Interviewer: A tryptophan sits among aspartates and cysteines in the loops of this site. The target is a bacterial rubredoxin, with this sequence: MSSAYASASPAAVASEPARWRCPECGWSYDEAQGDRDEGFAPNTRLESFPDDWSCPDCGVRDKRDFERDPEAHTACISNE

The starting design is a 78-residue minibinder: SEMMVFAKLAYIIRAKAEEAHRFARENPSPGAVRREKELIRRKIYRNIEREVKKLPSPGARMRVYMMAAALAERLLNQ

Predicted starting complex, target first:
């Protein structure tokens, strides 16, 4: 395994899953994980959500109101 | 409780109705306004469905659904 390459491929950027956050209540959506309660499989892009979808926590903000998180902190794990 | 679920829905419905009224103030096209109000109505009802599922009984769900829908239609038709 010799993947010492920098992996900054432009094509990979276009398909890279992102994390998003509701600016009103802080509810977050990780595209890589999806959301079972909302019925979204892993790797479902926020932009592909139905146009009548809104934040499940506050109910007020629309998908296009969501703000992209910078790459999130890794899960808070004390064993690192 | 029914009271807490309806309170949340009332807040959501009022906020969404205000979005619809603001859109109408900013846009002179009656067709665009009708389309936007219909989209907002669908968002409201999706929220109603999401929230009433938190209630434990069909009777509670029916009562809250009907109250929320009545509020939504009243505010959207102002």
């Amino acid at each position: 395994m010799s993947s010492a390459y920098a992996s900054a491929s432009p094509a990979a950027v276009a398909s890279e899953p992102a994390r998003w956050r509701c600016p009103e209540c802080g509810w977050s959506y990780d595209e890589a994980q999806g959301d079972r309660d909302e019925g979204f499989a892993p790797n479902t892009r926020l932009e592909s959500f139905p146009d009548d979808w809104s934040c499940p926590d506050c109910g007020v903000r629309d998908k296009r109101d969501f703000e992209r998180d910078p790459e999130a902190h890794t899960a808070c794990i004390s064993n690192e | 409780s029914e009271m807490m679920v309806f309170a949340k829905l009332a807040y959501i419905i009022r906020a969404k109705a205000e979005e619809a009224h603001r859109f109408a103030r900013e846009n002179p096209s009656p067709g665009a306004v009708r389309r936007e109000k219909e989209l907002i109505r669908r968002k409201i009802y999706r929220n109603i469905e999401r929230e009433v599922k938190k209630l434990p009984s069909p009777g509670a769900r029916m009562r809250v659904y009907m109250m929320a829908a009545a509020l939504a239609e009243r505010l959207l038709n102002q």

How do they meet?

Designer: Every structure and binding outcome here is a computed prediction, not a measurement. The binder's first helix lies along target residues D57 to D62. Its second faces the target's D51 to P56, including that tryptophan, W53, and reaches the target's E38.

Interviewer: What happens with Y11A and R50Q in the binder?

Designer: The modelled interaction gets much weaker, and no reliable placement emerges. Y11 in the first helix normally rests against target V60. R50 in the second forms a salt bridge with target E38, hydrogen-bonds to the S54 backbone and touches P56. Losing the ring or the charge could be responsible.

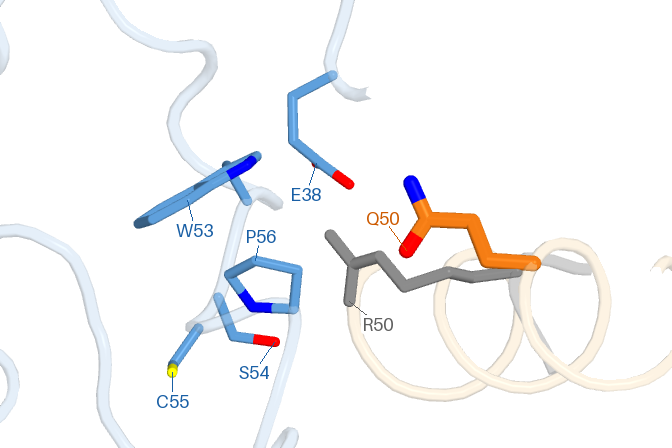
R50Q is overlaid on the earlier pose near target E38, S54 and P56, with the old side chain gray, the new one orange and target residues blue. The close-ups each come from a single predicted structure, whose polar contacts are dashed; the description keeps to bonds found in a majority of the models.

Interviewer: And A15Y with G59E?

Designer: Together they are predicted to boost binding, making this the best design so far. Binder position 15, in the first helix, still touches target V60, and tyrosine plausibly covers more of that nonpolar side chain. The binder's own position 59, in the third helix, has no lasting target contact either way. Glutamate might favor the helix, so credit cannot be assigned.

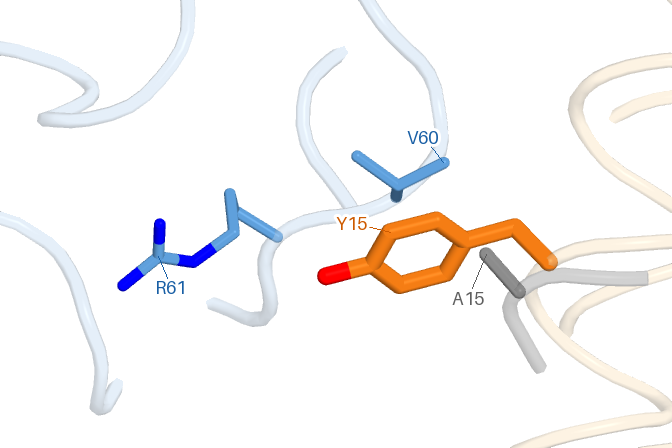
A15Y is shown beside target V60 and R61.

Interviewer: Building on that, what about K8Q and I12V in the first helix?

Designer: Predicted binding falls sharply. Binder K8 hydrogen-bonds to the target's D57 backbone, whereas glutamine only grazes C58. The smaller valine still meets target G59, but binder N47 loses its bond to that glycine's backbone. The fit along this loop may loosen.

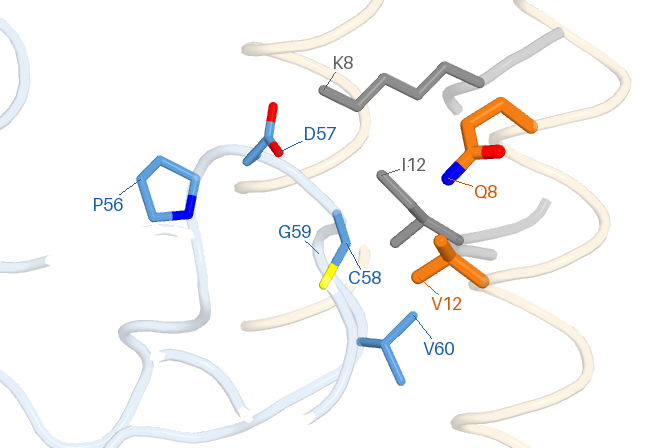
I12V and K8Q are shown along target residues P56 to V60.

Interviewer: How do I12F and R50M fare?

Designer: They greatly diminish predicted binding, leaving no dependable pose. Binder I12 sits against target G59, where a ring may be too bulky. Methionine also cannot supply R50's salt bridge or side-chain hydrogen bond.

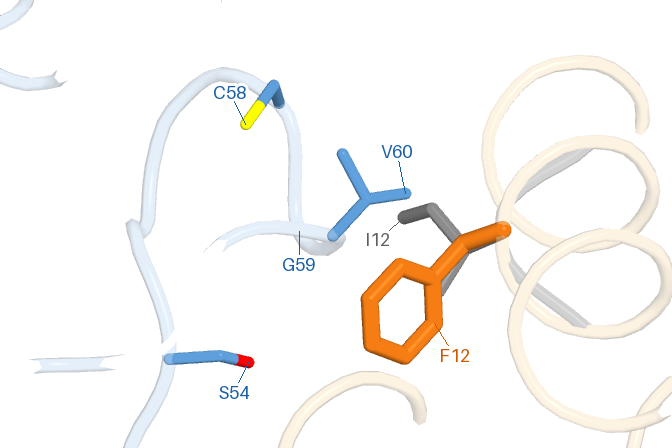
I12F is overlaid on the earlier pose near target C58, G59 and V60.

Interviewer: What about I12Y with E51L?

Designer: The modelled interaction gets far weaker, with the binder's placement uncertain. Its E51, in the second helix, only brushes target P56 to begin with. I therefore suspect the ring crowding target G59, though neither change is isolated.

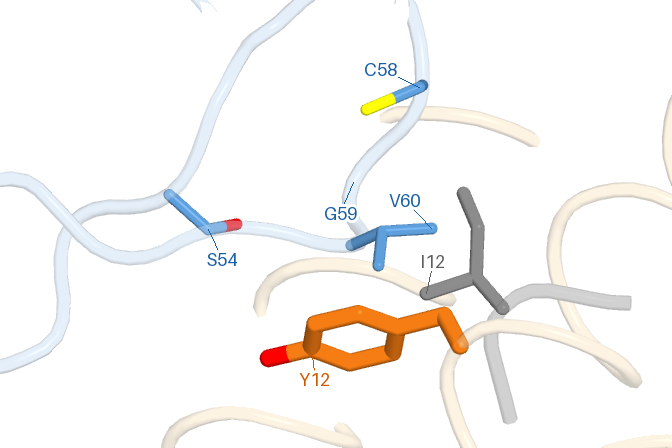
I12Y is shown near target C58, G59 and V60.

Interviewer: What do K8V and K16F do?

Designer: Predicted binding drops steeply, and no convincing complex forms. In the first helix, binder K16 touches target V60, bonds to its backbone and pairs with D62. The replacement side chains can make neither those polar links nor K8's bond to target D57.

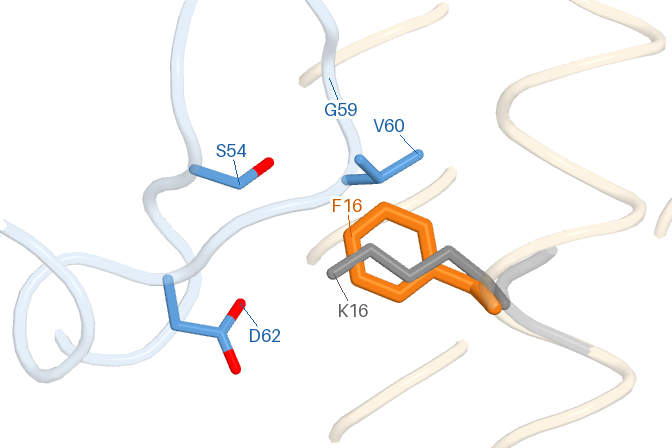
K16F is overlaid on the earlier pose near target V60 and D62.

Interviewer: And K16W with M66R?

Designer: The modelled interaction gets stronger, so both join the best design so far. Binder W16 gives up the salt bridge to target D62 but stays against V60 and hydrogen-bonds to the G59 backbone. Unlike phenylalanine, tryptophan combines a broad ring with a hydrogen-bond donor, which may suit this loop. Binder Y15 gains a bond to target R61, while N47 loses its bond to target G59. Position 66, in the third helix, makes no consistent target contact before or after, though an indirect effect is possible.

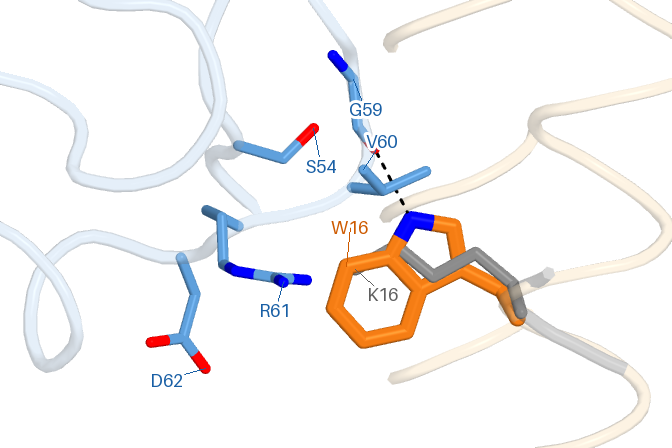
K16W is shown beside target G59, V60, R61 and D62.

Interviewer: From there, what about L39K and N47L in the second helix?

Designer: These are predicted to diminish binding substantially. Binder position 39 still lies against target D51 and D52. Leucine at 47 touches target G59 but cannot keep asparagine's hydrogen bond to S54, and binder R50 loses its S54 bond too. That serine seems to need polar partners.

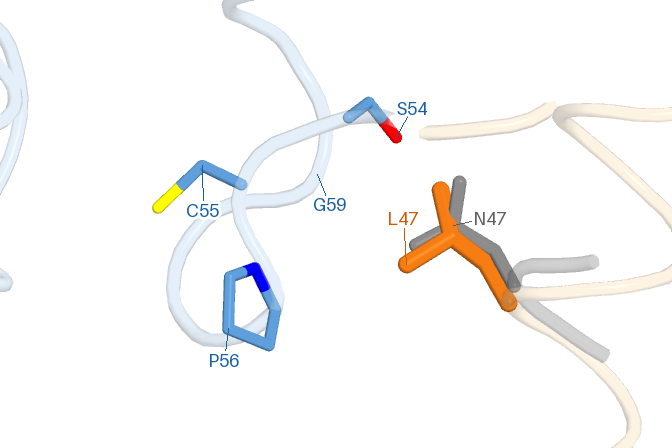
N47L is shown near target S54 and G59.

Interviewer: What if W16K comes with L39M?

Designer: The modelled interaction gets weaker. Binder K16 recovers its links to the target's V60 backbone and D62, and N47 bonds to target G59 again. Methionine at 39 keeps contact with target D51 but not D52. The restored polar links apparently do not offset losing the ring, the leucine or both.

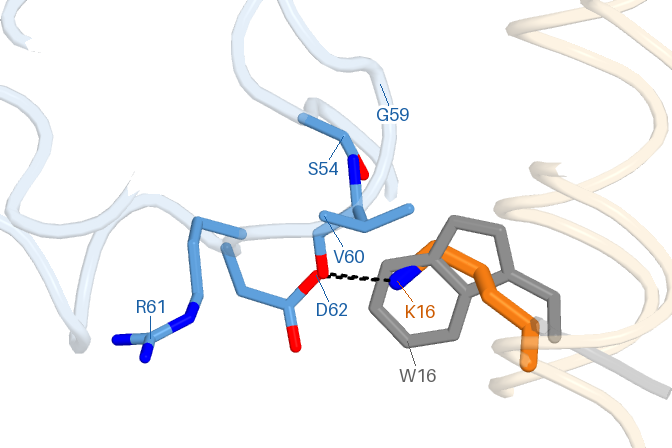
W16K is shown beside target G59, V60 and D62.

Interviewer: How about R46I and R50Y?

Designer: Predicted binding suffers badly, with no trustworthy pose. Binder R46, in the second helix, pairs with target D52 and leans on W53. Removing it along with R50 strips positive charge from a helix facing acidic residues, a likely cause.

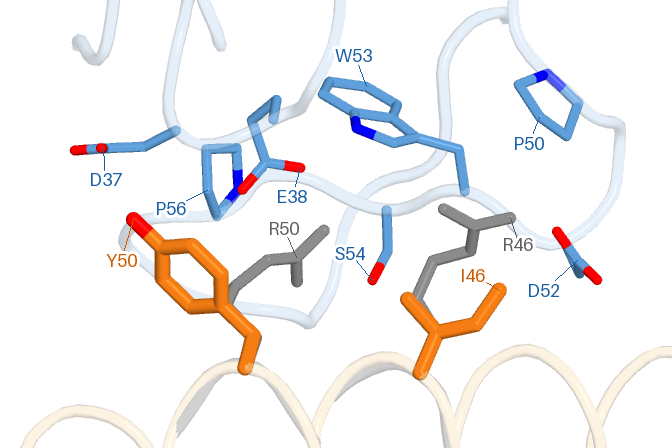
R50Y and R46I are overlaid on the earlier pose near target E38, D52 and W53.

Interviewer: And Y15F with R46H?

Designer: Predicted binding is essentially unchanged, and the best design so far stays. Binder F15 keeps target V60 but loses the bond to R61. H46 keeps target W53 but loses the D52 salt bridge, while R50 gains a bond to the target's C55 backbone. The lost links look dispensable, although the gain may compensate.

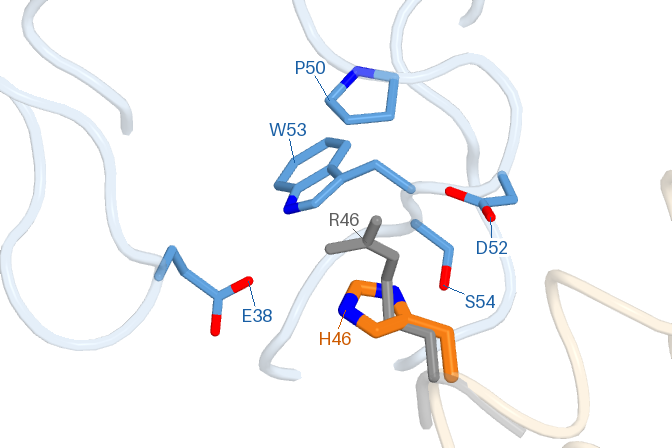
R46H is shown near target D52 and W53.

Interviewer: What comes of Y15E and W16K?

Designer: The modelled interaction gets much weaker. Both binder positions still touch target V60, and K16 regains D62, but the rings and their bonds to R61 and G59 are gone. Binder E19 also sits close to the like-charged target D62. Extra negative charge and less cover for the valine may both hurt.

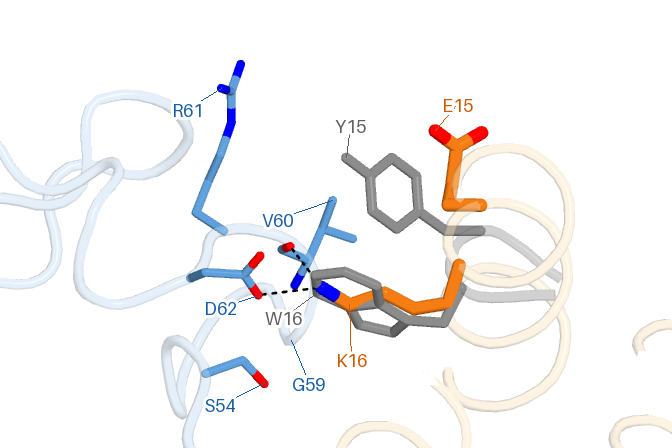
W16K and Y15E are shown near target V60, R61 and D62.

Interviewer: What about K43R and R50K, which keep their charges?

Designer: A large loss of binding is predicted. In the second helix, binder R43 bonds to the target's D51 backbone and touches D52 and S54, but abandons lysine's salt bridge with D62. K50 keeps target E38 yet loses S54 and P56, and binder R46 leaves target W53. Side-chain shape seems to matter beyond charge.

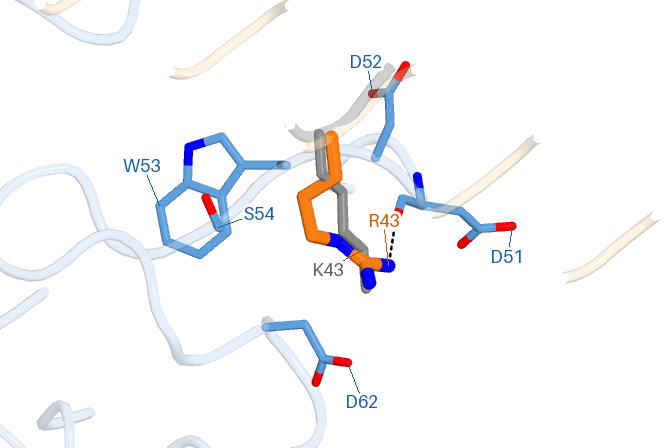
K43R is shown near target D51, D52, S54 and D62.

Interviewer: And R46D with R50Y?

Designer: The pair is predicted to diminish binding severely, and the pose becomes unreliable. Aspartate at binder position 46 would face target D52, probably repelling it, while tyrosine cannot replace R50's salt bridge to target E38.

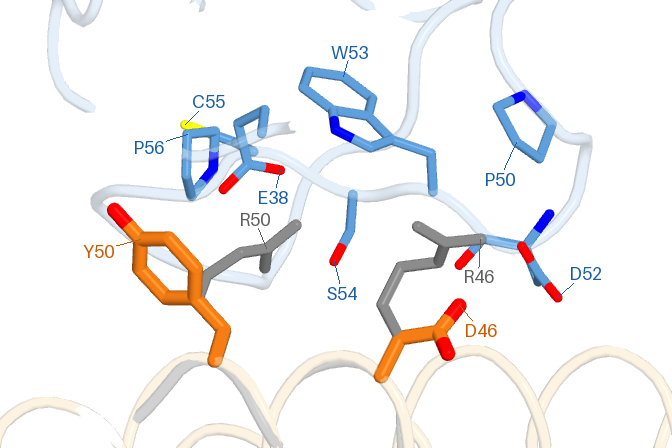
R50Y and R46D are overlaid on the earlier pose near target E38, D52 and W53.

Interviewer: How do L39F and N47H turn out?

Designer: The modelled interaction gets far weaker. Binder F39 retains target D51 and D52. H47 touches target G59 instead of bonding to S54, and R46 slips off target W53. As with leucine, the missing serine bond is a plausible cause, though position 39 also changes in both variants.

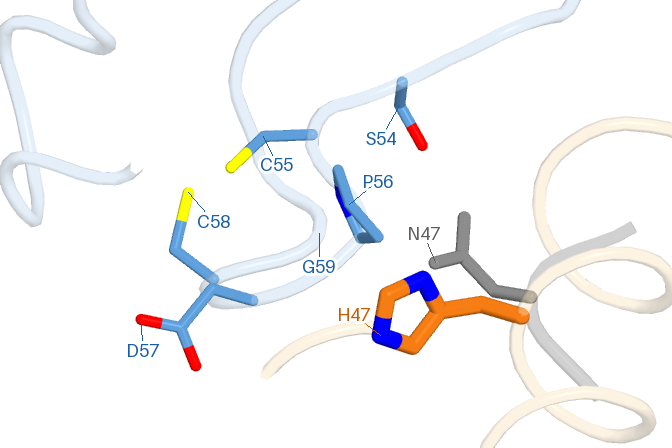
N47H is shown near target S54 and G59.

Interviewer: What about Y11E and R42K?

Designer: They diminish predicted binding. Binder E11 loses tyrosine's contact with target V60. K42, in the second helix, still touches target D52 but lacks arginine's salt bridge. Either loss could explain it.

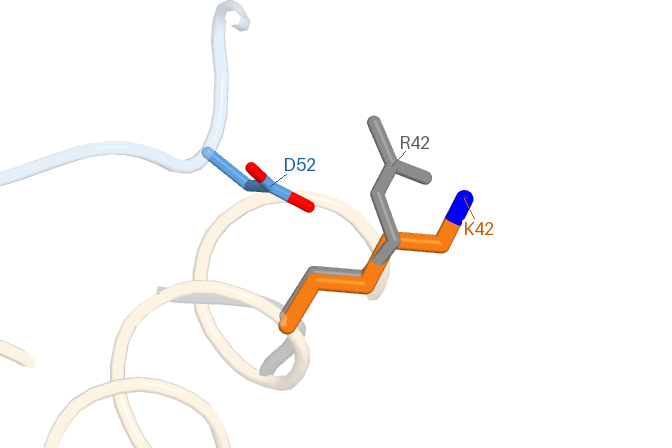
R42K is shown beside target D52.

Interviewer: Which design is best overall?

Designer: The one carrying A15Y, G59E, K16W and M66R. It has a confidently modelled interface and is predicted to bind far more strongly than the start. Its sequence is: SEMMVFAKLAYIIRYWAEEAHRFARENPSPGAVRREKELIRRKIYRNIEREVKKLPSPEARMRVYRMAAALAERLLNQ

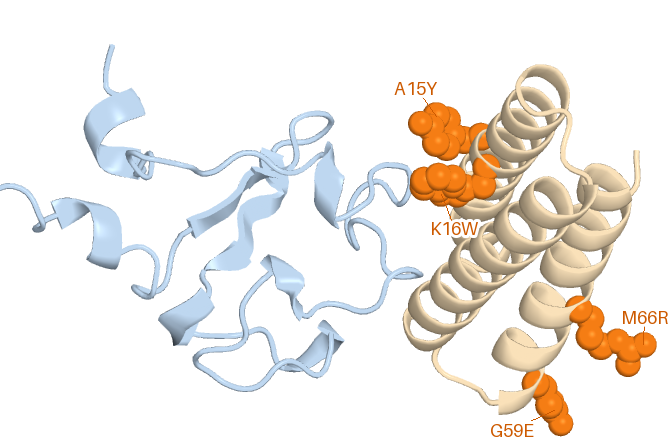
The final complex shows the target in pale blue, the binder in pale orange and the changed side chains as orange spheres.

Interviewer: So what does this target want from a binder?

Designer: The changes come in pairs, so individual preferences are inferences. On the binder's first helix, the predictions favor aromatic rings around target V60: tyrosine at 11, tyrosine or phenylalanine at 15, and tryptophan at 16. They also favor isoleucine at 12 against target G59 and lysine at 8 reaching the D57 backbone.

On the second helix, they favor leucine at 39, asparagine at 47 for target S54, and positive charges facing the target's acids: R42 and R46 at D52, K43 at D62 and R50 at E38. Histidine appears tolerable at 46, whereas every variant replacing R50 has much weaker predicted binding. The predictions argue against acidic residues at binder positions 11, 15 or 46, rings at 12, and bulkier side chains at 47.